The binder covers a surface of a bacterial YggS family pyridoxal phosphate-dependent enzyme that takes in a strand, the helices beside it and an arginine-rich tail.

Target: MQEARAKIPLLPSHLRWHFIGHLQKNKIRHALPLFEMIHSVDSLGLAQAIDRIAQEDGLHLRILLEVNVAGEGSKFGFKTTTLRAELESLLMLSRLSIEGLMCIPPLAEEPEASRRYFVELRELRDAIEKEFQVKLPQLSMGMTNDYSVAVEEGATLVRVGTAIFGERRRRNTD

Starting minibinder, 74 residues: MRYLEFRLKPGYINLKVIDDDEEDGPFVIDYNKNKVWVEGKYLVWENEDGDEAYVYLEKLLKIIKEIIEILKKR

The predicted pose of the binder on its target:
């Protein structure tokens, strides 16, 4: 069979980014054209800033809402009570498609220690869907050390970091 | 930083290589849209500009196998 060497269509004329780090408000305008999905929307104020700039620039964005499932030690993510209180306002933002939730629980030595946070995120997603009559299909949870537990609990997106990558081989341009 | 994104849907797993450079920001290398081949112990992606990402084939297969087994139980 012909190797799939078909011409590689770049995603529409730009690099596609999923942003999982903290997005500072003063960086939004420069960042928006670069991201296909933003996982780290963790406040109504940030979402409103993104929505306003997206409207000015003619963009529609897919987002996940980052939830602080651990409560302590973490600097980012909606508190669950705040998220529920503000969700109606979030859903009214016309340039944002809220597709689900994301969490980055505390690093744990044993993957099973993360399970309760993944369960909490899924149960929160389910409760929101029922309460607000919306669909939130994505659960972005699980990374290198705990993705198997996350998949067991319903993750739809996992990310495995640099441990699977080899050294970059220099190409000779002869 | 580089990472492999797994998109999990019933019946398949879609893979993308994402390379995150804080100065230039991350970019996505889509397995289905880039040149892809096996070279020794690596699965290799090449984008339009000729940049290559090397993924240990054995580690990738282990992860995929684990995910498939979990999904089969659901």
């Amino acid at each position: 069979m012909q190797e799939a060497r078909a011409k590689i269509p770049l995603l529409p004329s730009h690099l596609r980014w999923h942003f999982i780090g903290h997005l500072q408000k003063n960086k939004i305008r420069h960042a928006l054209p670069l991201f296909e999905m933003i996982h780290s929307v963790d406040s109504l104020g940030l979402a409103q800033a993104i929505d306003r700039i997206a409207q000015e620039d003619g963009l529609h964005l897919r987002i996940l809402l980052e939830v602080n499932v651990a409560g302590e030690g973490s600097k980012f993510g909606f508190k669950t009570t705040t998220l529920r209180a503000e969700l109606e306002s979030l859903l009214m933002l016309s340039r944002l498609s809220i597709e689900g939730l994301m969490c980055i629980p505390p690093l744990a030595e044993e993957p099973e220690a993360s399970r309760r946070y993944f369960v909490e995120l899924r149960e929160l997603r389910d409760a929101i869907e029922k309460e607000f009559q919306v669909k939130l299909p994505q659960l972005s949870m699980g990374m290198t050390n705990d993705y198997s537990v996350a998949v067991e609990e319903g993750a739809t997106l996992v990310r495995v970091g640099t441990a699977i990558f080899g050294e970059r081989r220099r190409r000779n341009t002869d | 930083m580089r990472y492999l994104e797994f998109r999990l849907k019933p019946g398949y797993i879609n893979l993308k290589v994402i390379d995150d450079d804080e100065e230039d920001g991350p970019f996505v290398i889509d397995y289905n849209k880039n040149k892809v081949w096996v070279e020794g112990k690596y699965l290799v992606w090449e984008n339009e500009d000729g940049d290559e990402a090397y993924v240990y084939l054995e580690k990738l297969l282990k992860i995929i196998k684990e995910i498939i087994e979990i999904l089969k139980k659901r």

All structures and outcomes here are computed predictions, with no experimental check. Each design is made from the best so far, the working design, and compared with it. Swaps are always in the binder.

## Design 1: positions 17 and 52

The swaps are V to R at position 17, which rests on target F165, and E to R at position 52, which grazes target R169 and R171. They are expected to weaken binding and are dropped. The variant cannot be placed reliably, but charge against a phenyl ring and arginine beside arginines are both plausible liabilities.

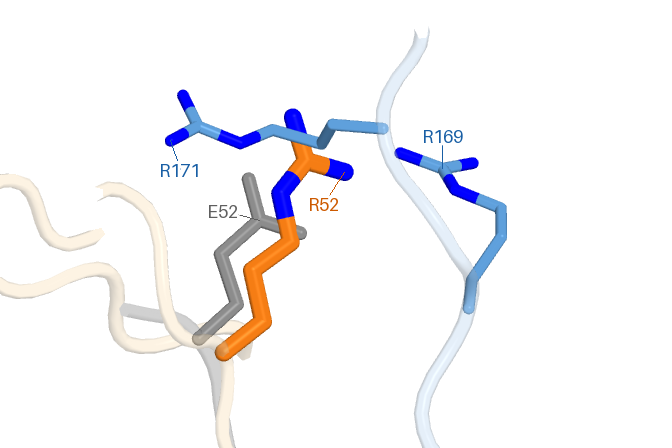
E to R at position 52 near target R169 and R171, overlaid on the earlier pose, with the old side chain gray, the new orange and target residues blue. Each close-up shows one of several predicted models, with close polar atoms joined by dashes; the discussion ignores those that don't recur across predictions.

## Design 2: positions 20 and 70

D to Y at position 20, which has no stable target contact, comes with I to L at position 70, which lies against target S148, V151 and E152. The pair is predicted to make a better binder, and both stay. L70 keeps the same partners and Y20 finds none, but the binder shifts and its R74 gains contact with target G154 and a hydrogen bond to the A155 backbone. That reseating may explain the gain.

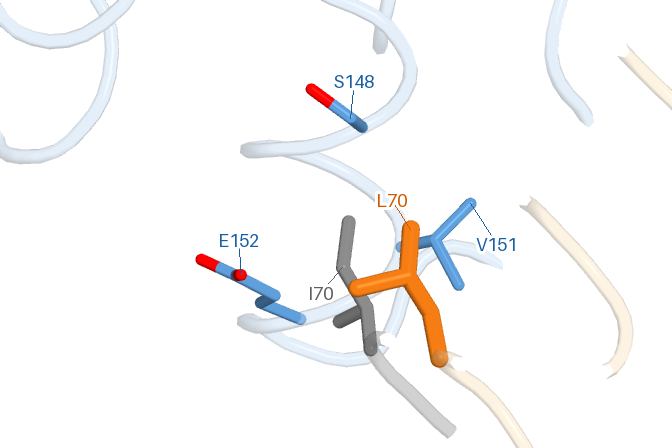
I to L at position 70, with target S148, V151 and E152.

## Design 3: position 29

I to F at position 29 changes a strand residue with no lasting hold on the target. The modelled complex seems more tightly bound, so F29 is kept. It has no steady partner either, but the pose adjusts, bringing binder D19 against target R168 and binder V28 against target F35. The effect is probably indirect, through the binder's own packing.

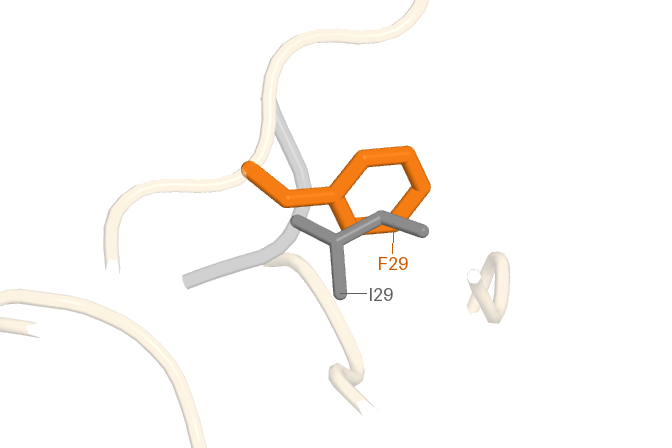
I to F at position 29, with no target residue close enough to draw.

## Design 4: positions 28 and 52

V to I at position 28, which touches target F35, is paired with E to K at position 52, which skims target R169 and R171. The model estimates a boost in binding, and both carry forward. I28 stays on F35, K52 has no steady contact, and binder D51 gains a salt bridge to target R171, a possible source of the benefit.

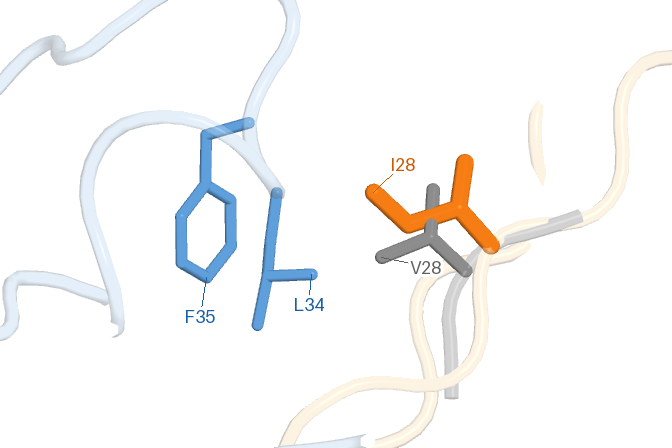
V to I at position 28, with target L34 and F35.

## Design 5: positions 52 and 56

K to E at position 52, currently off the target, accompanies Y to F at position 56, which lies on target I164, F165 and G166. Binding is expected to stay about as it is, so the working design stands. E52 brushes target R169, while F56 keeps the packing and the backbone hydrogen bond to I164, suggesting that the hydroxyl is dispensable.

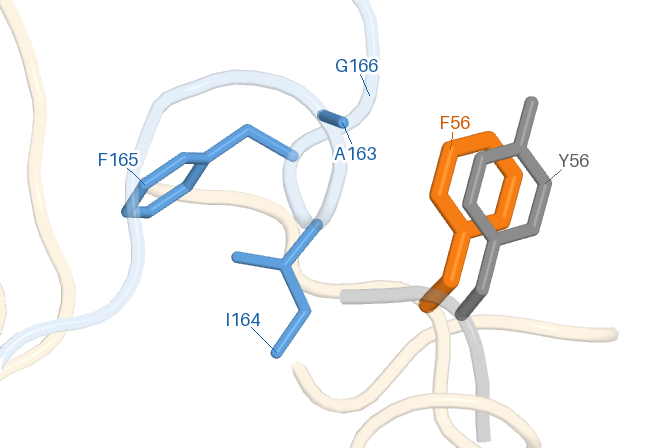
Y to F at position 56, with target A163 through G166.

## Design 6: positions 3 and 42

The swaps are Y to E at position 3, against target R159, and Y to H at position 42, against target G166. In predicted binding, the result is inferior to the working design, so it is set aside. E3 forms a salt bridge with R159, but H42 hardly reaches G166, and binder D51 loses target R171. The contacts gained apparently do not repay those lost.

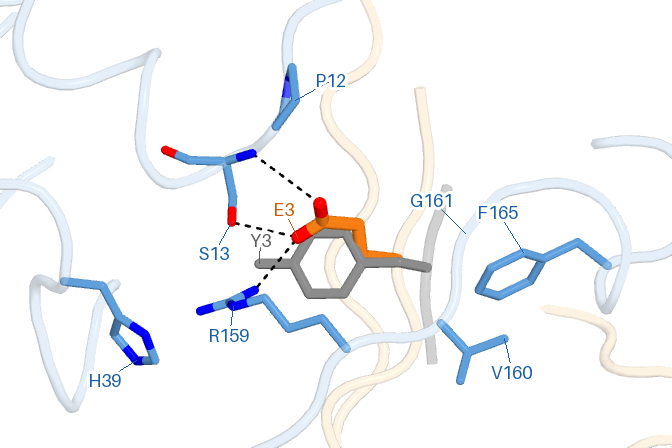
Y to E at position 3, with target residues including H39, R159 and F165.

## Design 7: positions 6 and 27

F to L at position 6, which sits on target V158 and V160, comes with F to K at position 27, which leans on target R171. The predicted complex seems tighter, and both join the working design. L6 keeps its packing and backbone hydrogen bond with V158 but loses V160, and K27 puts a like charge beside R171. These contacts do not explain the gain.

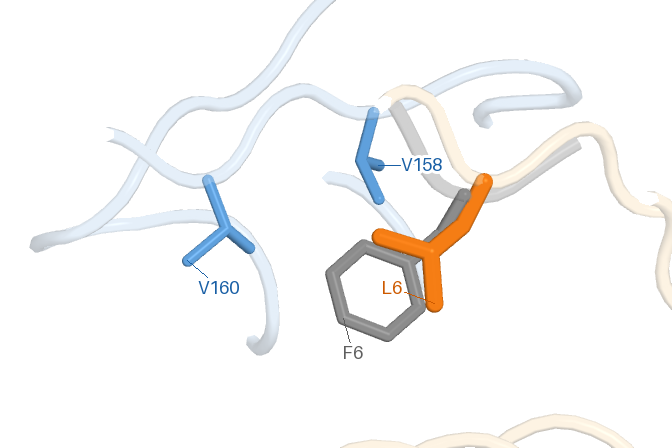
F to L at position 6, with target V158 and V160.

## Design 8: position 28

I to V at position 28 trims a side chain that now rests on target L34. The model estimates essentially unchanged binding, so I28 remains. V28 touches both L34 and F35, and this hydrophobic patch appears content with either branched residue.

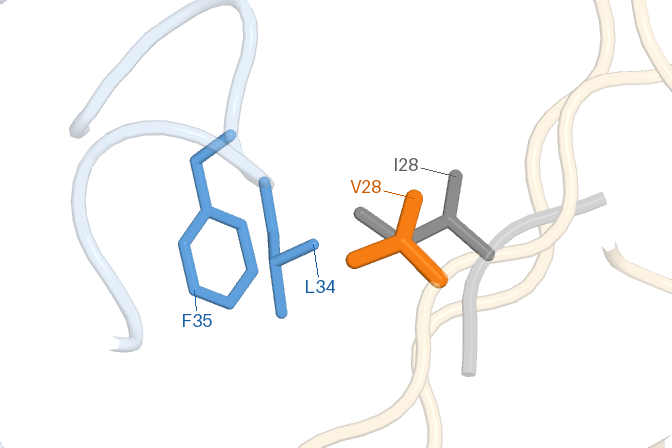
I to V at position 28, with target L34 and F35.

## Design 9: positions 20 and 22

Y to D at position 20, by now against target L15, goes with E to D at position 22, a loop residue with no regular partner. Weaker binding is expected, and neither is kept. Neither aspartate holds the target, so losing the ring on L15 is the likelier cause, though the swaps are not tested separately.

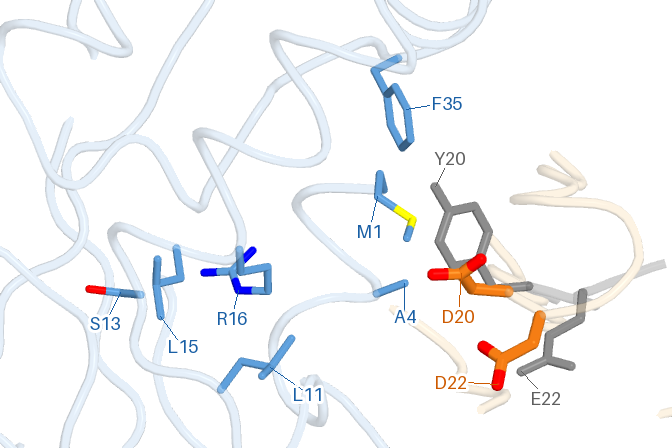
Y to D at position 20 and E to D at position 22, with target residues including L15, R16 and F35.

## Design 10: positions 54 and 71

Y to F at position 54, whose backbone pairs with target G166, is combined with L to F at position 71, on target V151. This binder is predicted to be far inferior to the working design and is discarded. The pose shifts: F54 loses the backbone bond and only grazes target I164 and F165. F71 still touches V151, but binder L8 no longer does, perhaps crowded out by the ring.

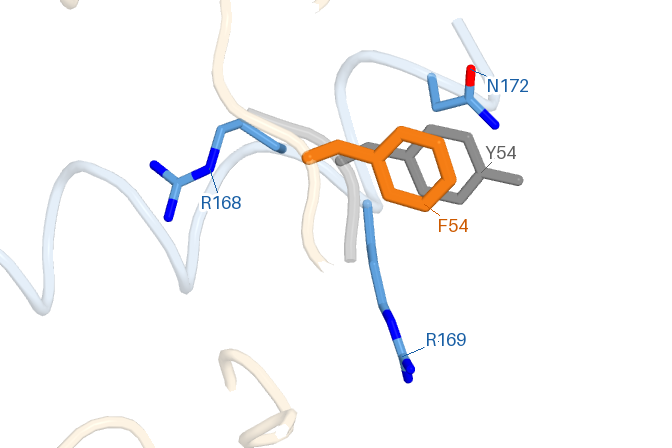
Y to F at position 54, with the old binder overlaid on the new pose near target R168, R169 and N172.

## Design 11: positions 16 and 60

The swaps are K to A at position 16, salt-bridged to target E36, and L to F at position 60, against target I164. The modelled complex seems much more loosely bound, so both are dropped. The binder moves, and neither new residue keeps a contact. Alanine cannot pair with a carboxylate, and phenylalanine may not fit the leucine's space; either could be responsible.

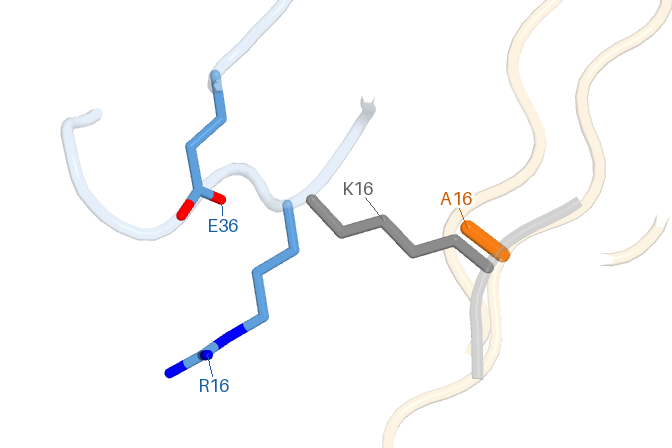
K to A at position 16, with target R16 and E36.

## Design 12: positions 24 and 60

D to S at position 24, salt-bridged to target R171, accompanies L to E at position 60, on target I164. The model estimates greatly diminished binding, and the working design stands. No reliable pose emerges. Serine gives up a charge pair, and glutamate probably sits poorly against a hydrophobic side chain.

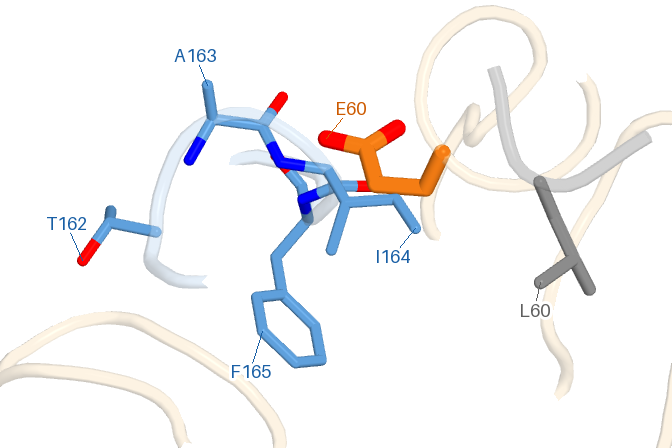
L to E at position 60, overlaid on the earlier pose, with target T162 through F165.

## Design 13: position 64

I to L at position 64 alters a helix residue with no persistent target contact. It is expected to leave binding about the same and is not adopted. L64 also stays clear of the target, consistent with a conservative swap outside the interface.

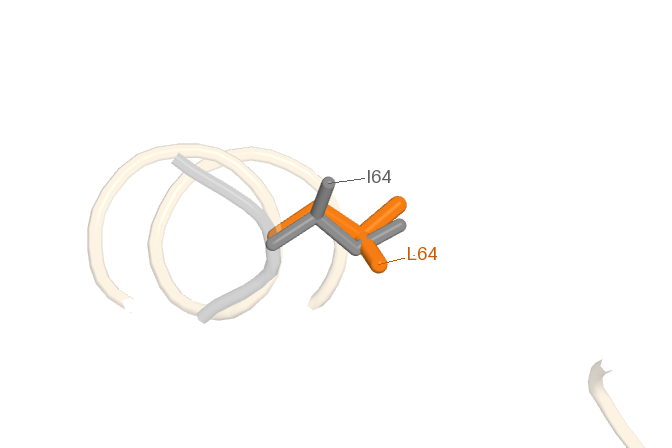
I to L at position 64, with no target residue near enough to show.

## Design 14: positions 6 and 27

L to F at position 6, on target V158, comes with K to E at position 27, beside target R171. The pair is predicted to make a far poorer binder and is discarded. There is no trustworthy pose to interpret. Earlier designs accommodate F6, so suspicion falls on E27, which could attract R171 but might repel acidic binder residues such as D24.

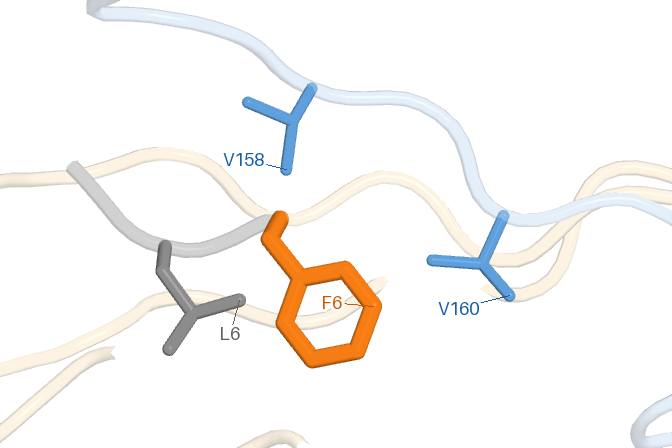
L to F at position 6, with target V158 and V160.

## Design 15: positions 56 and 66

Y to L at position 56, on target F165 and G166, is paired with E to P at position 66, hydrogen-bonded to target Y147. The predicted complex seems far looser, and neither stays. L56 keeps its packing and backbone bond to target I164, but P66 loses Y147, the pose shifts, and binder Y54 unpairs from G166. Proline disrupting the helix is the likelier culprit.

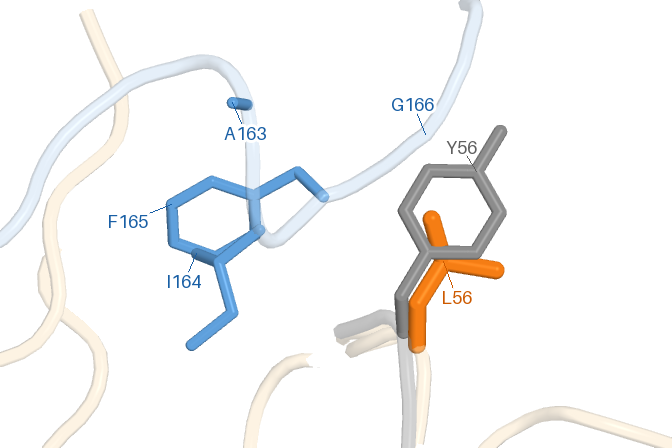
Y to L at position 56, with target A163 through G166.

## Design 16: positions 4 and 27

L to I at position 4, which touches target I164 and pairs with the V160 backbone, goes with K to H at position 27, on target R171. The model estimates reduced binding, so both are dropped. I4 retains its contacts, while H27 lets go of R171 and the pose shifts. Either that loss or isoleucine's different branching could matter.

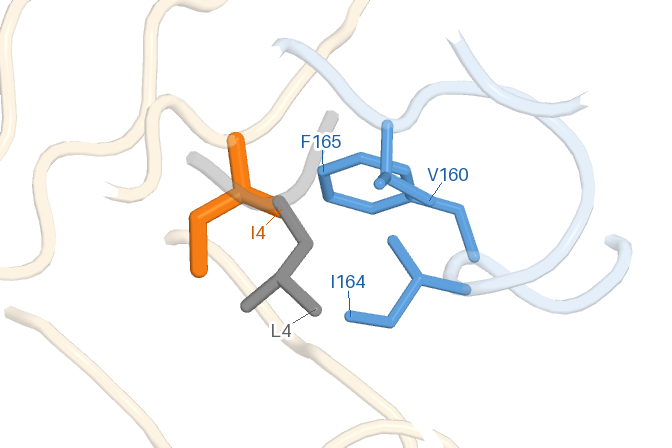
L to I at position 4, with target V160, I164 and F165.

## Design 17: positions 54 and 74

Y to T at position 54, backbone-paired with target G166, accompanies R to L at position 74, which hydrogen-bonds to the backbone of target V151 and A155. These are expected to weaken binding and are not kept. T54 merely brushes target F165, and L74 skims V151 and E152. Lost hydrogen bonds at both sites probably contribute.

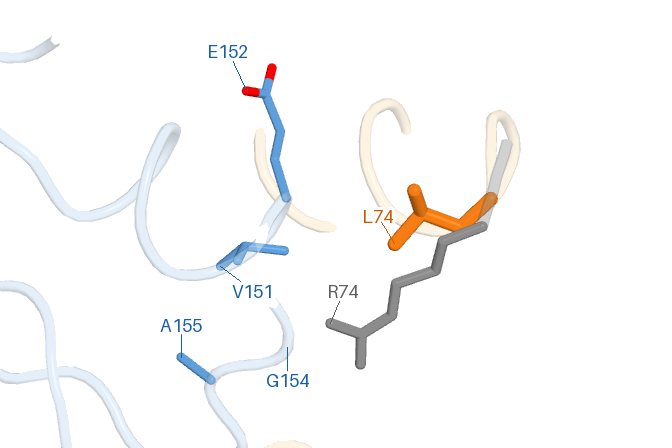
R to L at position 74, with target V151, E152, G154 and A155.

## The overall result

Design 7 is the best, predicted to bind far better than the start. It carries L6, Y20, K27, I28, F29, K52 and L70.

Final sequence: MRYLELRLKPGYINLKVIDYDEEDGPKIFDYNKNKVWVEGKYLVWENEDGDKAYVYLEKLLKIIKEIIELLKKR

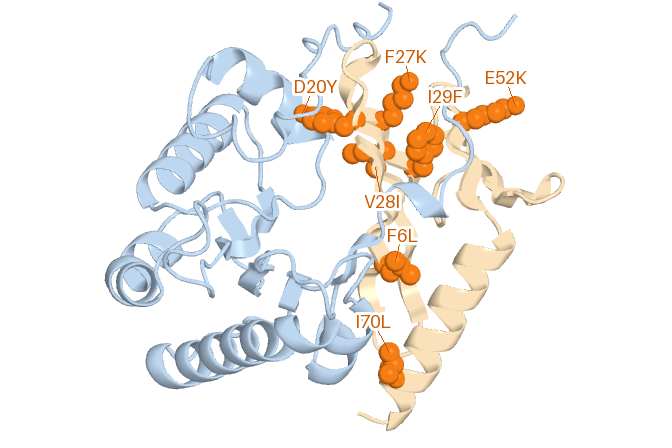
The final complex, with the target pale blue, the binder pale orange and side chains that differ from the start as orange spheres.

The predictions favor a binder whose backbone pairs with the target: positions 4, 6 and 8 with target V160, V158 and T156, and positions 54 and 56 with target G166 and I164. They favor aliphatic helix residues, with L60 on target I164 and I63, I67, L70 and L71 around target Y147 and V151. Tyrosine seems preferred at binder positions 20 and 54, while 56 appears to accept Y or F, and 28 takes V or I. F29 seems to help indirectly.

Around that core, the favored design pairs binder K16 with target E36, binder E66 with target Y147, and binder R74 with the target backbone. Its acidic D19, E23, D24 and D51 meet the arginine tail, although lysine fares best at position 27. Since every predicted loss comes from paired swaps, the cautions are tentative: avoid proline within the helix, bulk or charge at position 60, charge against target F165, and trading established packing for a hoped-for salt bridge.